Researcher: The target is a PTS EIIA type-2 domain-containing protein from Bacilli: MNNSQLINKSLIELNVHAQTKNEALREVANIAYNAGRLESGESYLNGMLERENTSTTGFGGGVAIPHAKVDGVLEPTISVIKLKQAVEWNAMDDKPVQLLIALAVPKKQEGTVHLKLLAKLSENLMEEDFVDSLQSANTKEEILKTITSIFK

The starting nanobody, numbered sequentially like the target, is: QVQLQESGGGLVQPGGSLRLSCAASGRLFSRDFMSWFRQAPGKEREFVATAFGPNGFAFYADSVQGRFTVSRDNAKNTVYLQMNSLKPEDTAVYYCAILNPDDLDDDDDYWGQGTQVTVSS

Modeller: All structures, and all gains or losses in binding, are computed rather than measured.

Researcher: Is the binder likely to gain or lose affinity with leucine in place of Phe59, isoleucine for Asp102, asparagine for Asp103 and serine for Asp106?

Modeller: Likely neither, so the parent stays. In CDR2, Leu59 only grazes the patch around target His67 and Leu118 where phenylalanine rested. CDR3 loses salt bridges to target Lys116 and Lys120, though Asn103 keeps a backbone hydrogen bond to the former. The contacts don't explain why these losses cost so little.

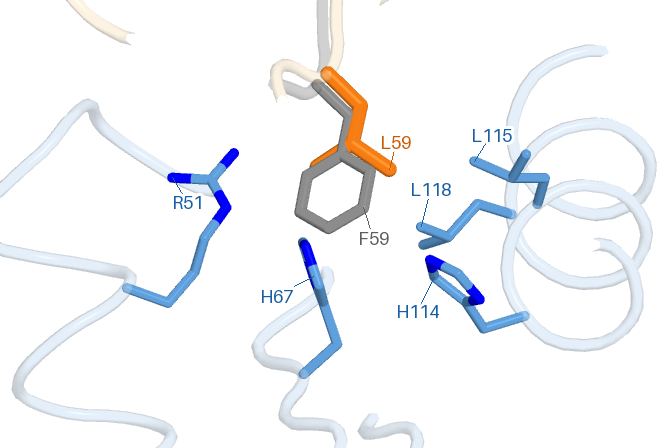
Leucine replacing Phe59 near target Arg51, His67 and Leu118, with the old side chain gray, the new orange and target residues blue. Each close-up shows one of several predicted models, with close polar atoms joined by dashes; the discussion ignores those that don't recur across predictions.

Researcher: Is methionine in place of Phe57, with serine for Pro101, an upgrade?

Modeller: It's a predicted sideways move, and isn't kept. Met57, also large and hydrophobic, preserves the contacts with target Thr57, Phe59 and Ile65 and adds Met92. Ser101 trades contact with target Lys120 for Ala119 and a hydrogen bond to Glu123.

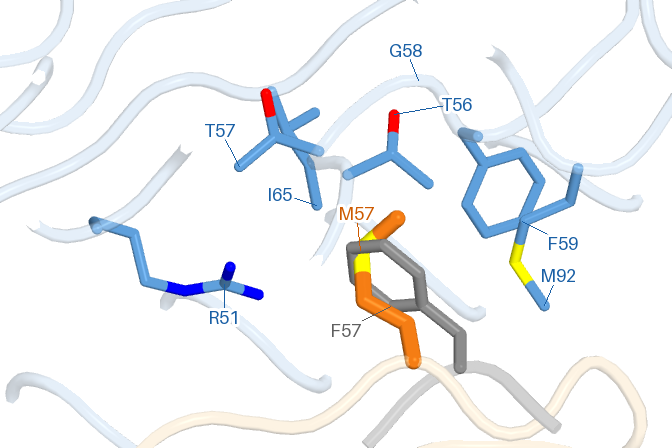
Methionine replacing Phe57 beside target Thr57, Phe59, Ile65 and Met92.

Researcher: How would lysine in place of Arg31, with glutamate for Pro101, fare?

Modeller: Likely better, and this mutant becomes the parent. In CDR1, Lys31 keeps the salt bridge to target Glu123 without arginine's closeness to positively charged Lys120. Glu101 extends proline's contact with target Lys120 to Ala119 and Glu123, despite sharing the latter's charge. Either substitution could be responsible.

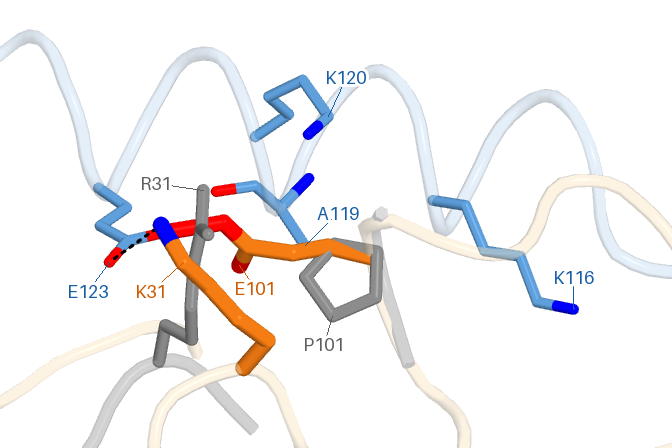
Lys31 and Glu101 with target Ala119, Lys120 and Glu123.

Researcher: How do arginine in place of Ser30, leucine for Phe52, valine for Gly53 and glycine for Pro54 alter the interaction?

Modeller: It is greatly enhanced in the prediction, and all four carry forward. The binder repositions. Where serine merely brushed target Glu123, the longer Arg30 lies against Met126 and hydrogen-bonds to its backbone. Leu52 leaves target Leu118, Ala119 and Ser122 for Phe59 and Met126. Val53 makes no lasting contact, and Gly54 loosens proline's contact with target Met126. The binder's Lys31 also reaches that methionine and switches its salt bridge to target Glu127. Gathering around the methionine plausibly helps, though no substitution can be credited alone.

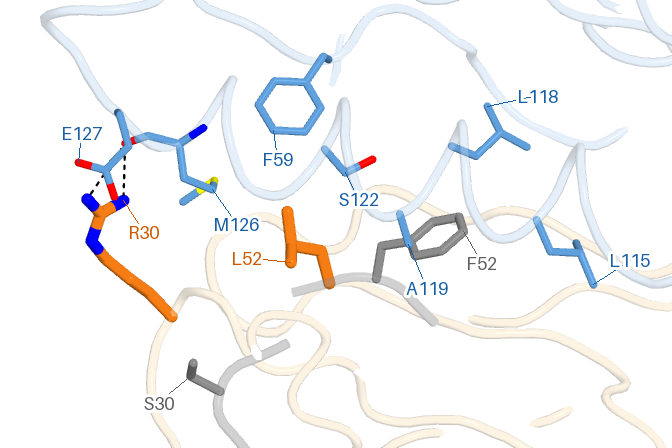
Arg30 and Leu52 with target Phe59, Met126 and Glu127.

Researcher: Could serine in place of Asp102, with aspartate for Leu104, weaken the interaction?

Modeller: Unlikely; predicted binding stays similar, and the parent stands. Ser102 gives up both a backbone hydrogen bond to target Glu123 and a like-charge encounter with it, which may cancel out. Neither residue at binder position 104 steadily engages the target.

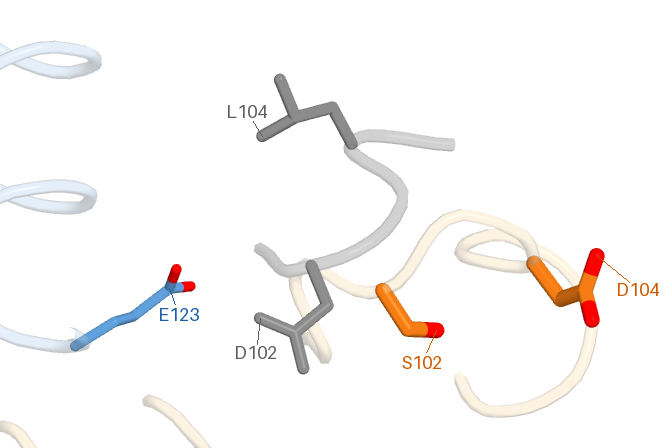
Ser102 and Asp104 shown with target Glu123.

Researcher: Characterise the outcome of leucine in place of Glu101, with serine for Asp102.

Modeller: Severely impaired binding is predicted, so we keep the parent. Both positions leave target Glu123 and form backbone hydrogen bonds to Lys120, with Leu101 also touching Ala119. The binder moves, and its Arg30 loses target Met126. Ser102 was tolerated in the previous mutant, so removing both neighbouring acids may be the problem.

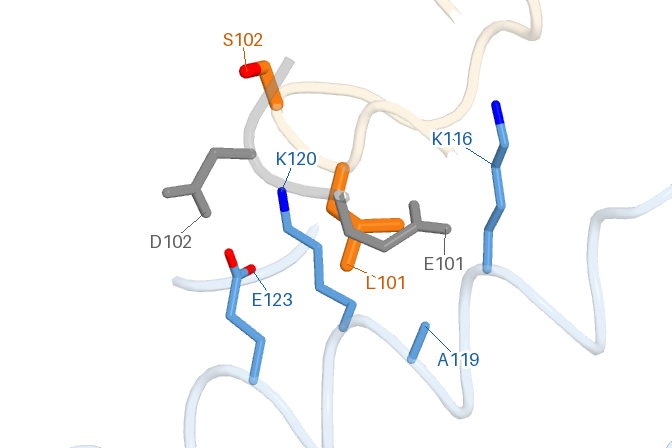
Leu101 and Ser102 near target Ala119, Lys120 and Glu123.

Researcher: Would threonine in place of Phe57, with histidine for Phe59, gain or lose affinity?

Modeller: Likely lose a great deal; the mutant is dropped. Thr57 keeps target Met92 but loses Thr57, Phe59 and Ile65. His59 hydrogen-bonds to target His114 and retains Leu118, but gives up Leu115 and Ala119. Smaller, more polar side chains seem to cover these patches poorly, and the displaced binder loses CDR1's hold on target Met126 and Glu127.

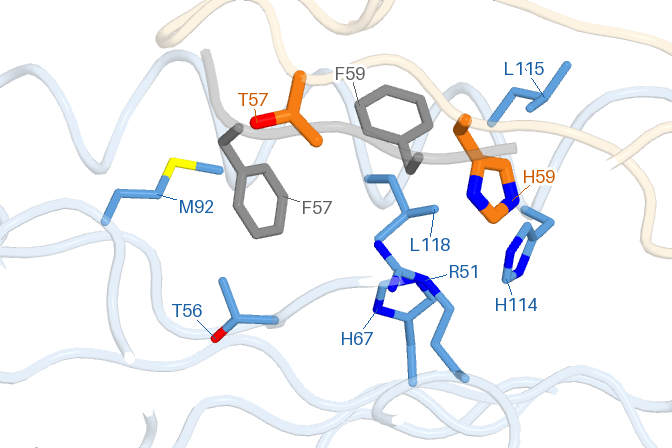
Thr57 and His59 near target Met92, His114 and Leu118.

Researcher: Is tryptophan in place of Arg30, with methionine for Leu52, an upgrade?

Modeller: No, it's a large predicted downgrade, and isn't kept. Trp30 still lies against target Met126 but lacks arginine's hydrogen bond. Met52 adds target Ser122 and Glu123 to leucine's contacts, while the binder's Asn55 loses its hydrogen bond to the backbone of target Phe59. Extra packing apparently can't replace those bonds.

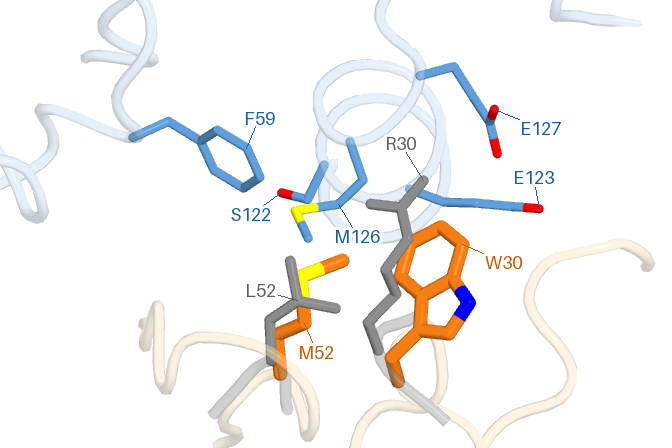
Trp30 and Met52 with target Phe59, Ser122, Glu123 and Met126.

Researcher: How would the binder fare with leucine in place of Gly54, valine for Gly56, tyrosine for Phe59 and glycine for Glu101?

Modeller: Likely far worse, so the parent stays. The mutant cannot be placed reliably, leaving no new contacts to read. The two glycines only skimmed target Met126 and Met92; bulkier residues might strain CDR2, but that is speculation.

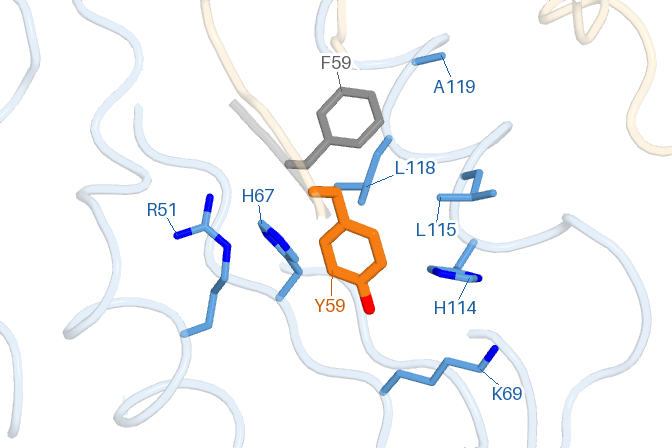
Tyrosine replacing Phe59, shown with target Leu115, Leu118 and Ala119.

Researcher: What do alanine in place of Leu52 and tyrosine for Phe59 do to the interaction?

Modeller: It is sharply diminished in the model, and both are discarded. Ala52 is probably too short to reach target Phe59 and Met126 as leucine did. Tyr59 keeps target Leu115 and Leu118 but exchanges Ala119 for Arg51. The binder settles differently, and CDR1 lets go of target Glu127 and its packing against Met126.

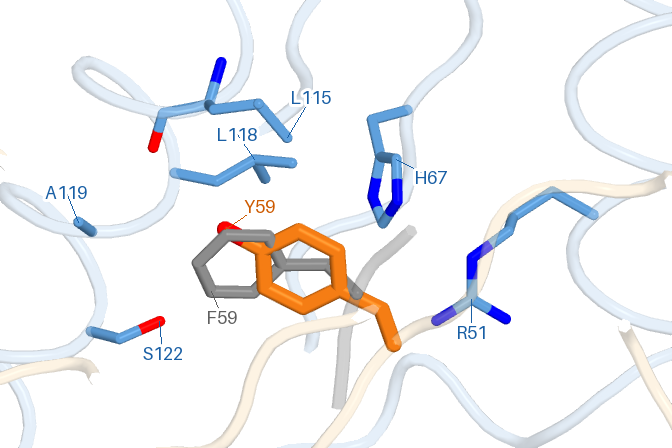
Tyrosine replacing Phe59 near target Arg51, Leu115 and Leu118.

Researcher: Could isoleucine in place of Phe57, with leucine for Phe59, weaken binding?

Modeller: Yes, likely by a lot, so the parent remains. Ile57 keeps target Phe59 and Met92 but loses Thr57 and Ile65, while Leu59 retains only target Leu118. The binder slides, again breaking CDR1's contacts with target Met126 and Glu127. Hydrophobicity alone seems insufficient without reach.

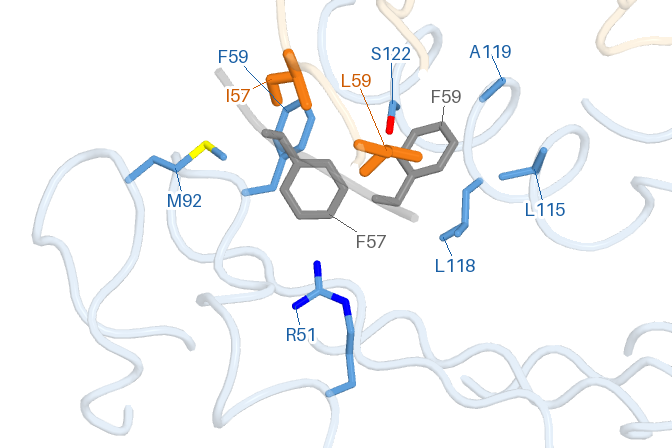
Ile57 and Leu59 with target Phe59, Met92 and Leu118.

Researcher: Characterise the outcome of leucine in place of Glu101, with aspartate for Leu104.

Modeller: Improved binding is predicted, making this the parent. Leu101 rests on target Ala119, removing an acid from beside Glu123. Asp104 forms a salt bridge to target Lys116, where leucine had no steady partner. Neither substitution brought a gain alongside Ser102, so the benefit may depend on their pairing or on retaining Asp102, which now bridges to target Lys120.

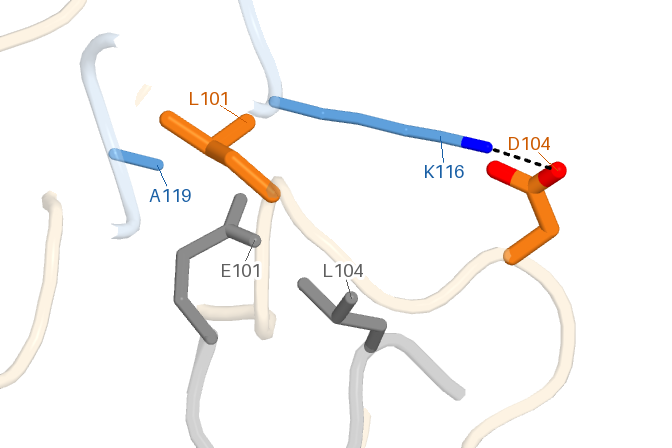
Leu101 and Asp104 with target Lys116 and Ala119, the old binder overlaid on the new pose.

Researcher: Would leucine in place of Phe59, with glutamate for Asp102, gain or lose affinity?

Modeller: Likely lose, so neither is kept. Leu59 again holds target Leu118 but not Leu115 or Ala119. Glu102 preserves the salt bridge to target Lys120 but loses Lys116, and the binder's Phe33 loses target Ser122 and Glu123. Leucine was tolerated in the first mutant, so any cost from it may be specific to the repositioned binder.

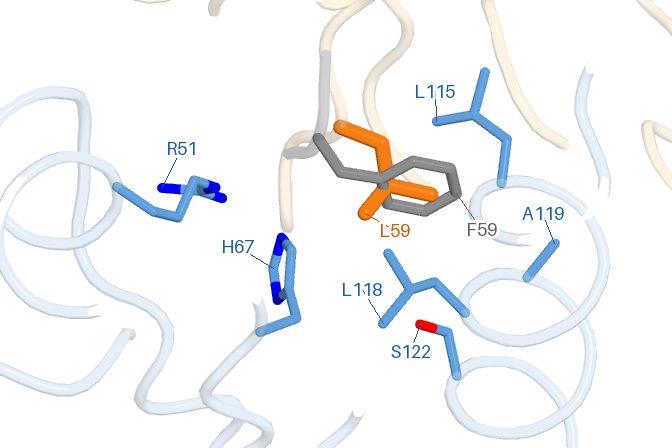
Leucine replacing Phe59 near target Leu115, Leu118 and Ala119.

Researcher: Is tyrosine in place of both Gly54 and Leu101 an upgrade?

Modeller: No, it's a predicted downgrade, and the parent stands. Tyr54 meets target Phe59 and Met126, far more than glycine did, while Tyr101 simply keeps target Ala119. However, the binder's Asp102 loses its salt bridge to target Lys120, and its Phe33 loses target Glu123. The added bulk may disturb neighbouring contacts.

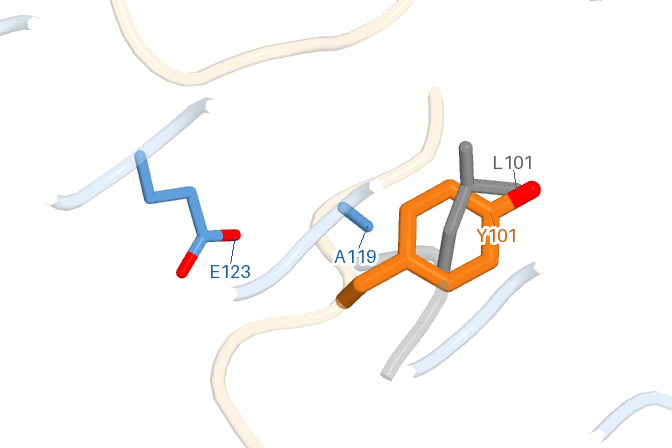
Tyrosine replacing Leu101 near target Ala119 and Glu123.

Researcher: How would arginine in place of Lys31, isoleucine for Gly56, lysine for Phe57 and asparagine for Ala58 fare?

Modeller: Likely far worse, and the mutant is dropped. No trustworthy binding arrangement emerges, so the cause is uncertain. Lys57 would bring charge to the largely hydrophobic patch at target Phe59 and Ile65, and Ile56 might crowd the loop.

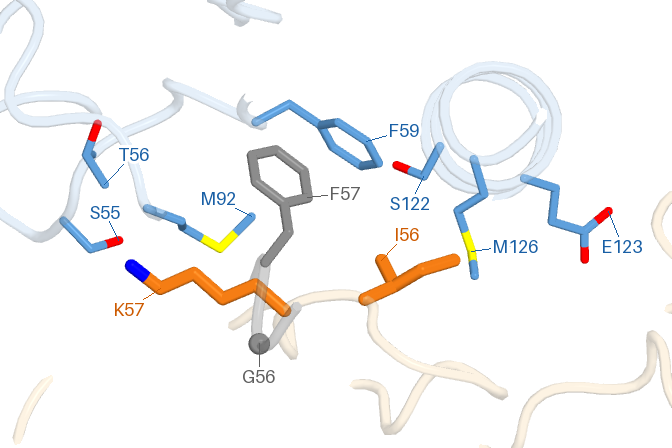
Ile56 and Lys57 shown with target Thr56, Phe59 and Met92.

Researcher: How do lysine in place of Phe33 and glutamate for Phe59 alter the interaction?

Modeller: It is greatly diminished in the prediction, so neither carries forward. Lys33 keeps target Ala119 but loses Ser122 and Glu123. Glu59 gains a salt bridge to target Arg51 and a hydrogen bond to His67, yet puts charge against Leu115 and Leu118. The binder shifts, and its Lys31 loses the bridge to target Glu127. The new polar bonds apparently don't compensate.

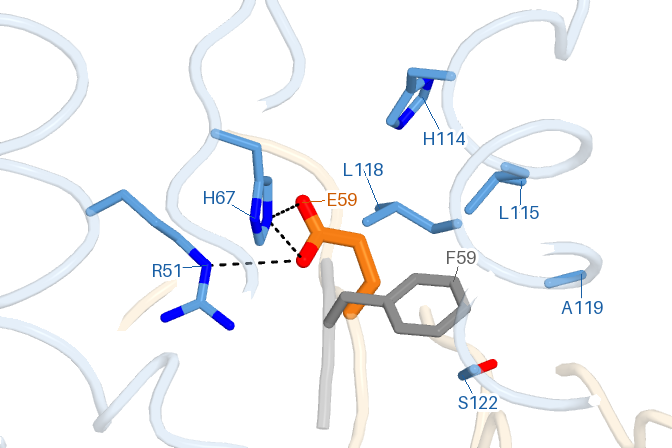
Glutamate replacing Phe59 among target Arg51, His67, Leu115 and Leu118.

Researcher: Could phenylalanine in place of Gly56, with histidine for Phe57, weaken binding?

Modeller: Yes, likely severely, and the parent stays. The complex is too uncertain for contacts to explain it. Phe56 may not fit where glycine brushed target Met92, and polar His57 may suit target Phe59 and Ile65 poorly.

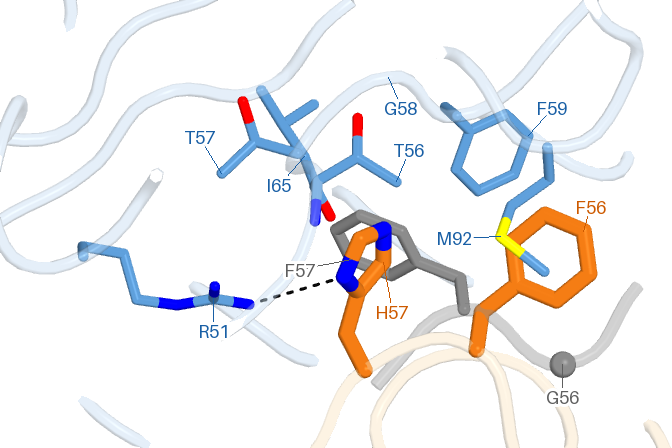
Phe56 and His57 shown with target Thr57, Phe59, Ile65 and Met92.

Researcher: Which design comes out best?

Modeller: The one carrying Arg30, Lys31, Leu52, Val53, Gly54, Leu101 and Asp104, predicted to bind far better than the start, with a confidently modelled interface: QVQLQESGGGLVQPGGSLRLSCAASGRLFRKDFMSWFRQAPGKEREFVATALVGNGFAFYADSVQGRFTVSRDNAKNTVYLQMNSLKPEDTAVYYCAILNLDDDDDDDDYWGQGTQVTVSS

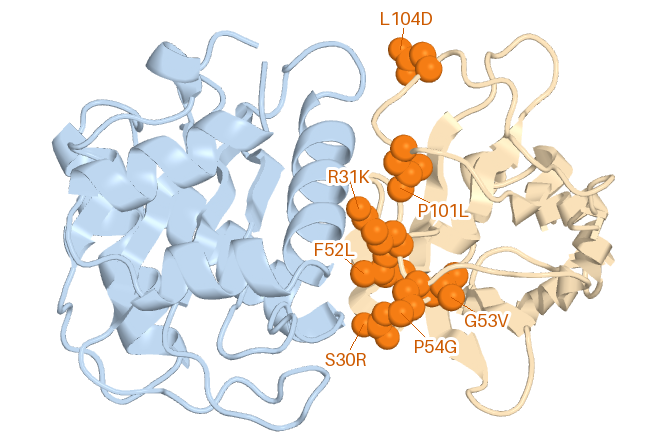
The final complex, target pale blue and binder pale orange, with side chains that differ from the start as orange spheres.

Researcher: What does this target want from a binder?

Modeller: The predictions favor large hydrophobic side chains in CDR2: phenylalanine, or perhaps methionine, at 57 against target Thr57, Phe59 and Ile65; phenylalanine at 59 against target Leu115, Leu118 and Ala119; and leucine at 52 against target Phe59 and Met126. In CDR1 they favor long, basic residues at 30 and 31, reaching target Met126 and Glu127, and Phe33 along the helix bearing target Ala119 to Glu123. In CDR3 they favor leucine at 101 on target Ala119, together with aspartates at 102 and 104 facing target Lys120 and Lys116.

They disfavor shrinking binder position 52, putting short or polar residues at 57, adding charge at 33 or 59, and replacing Gly54 or Gly56 with bulky residues. Many of the largest predicted losses also release CDR1 from target Met126 and Glu127. Every mutant combines substitutions, so these preferences are inferences about positions working together.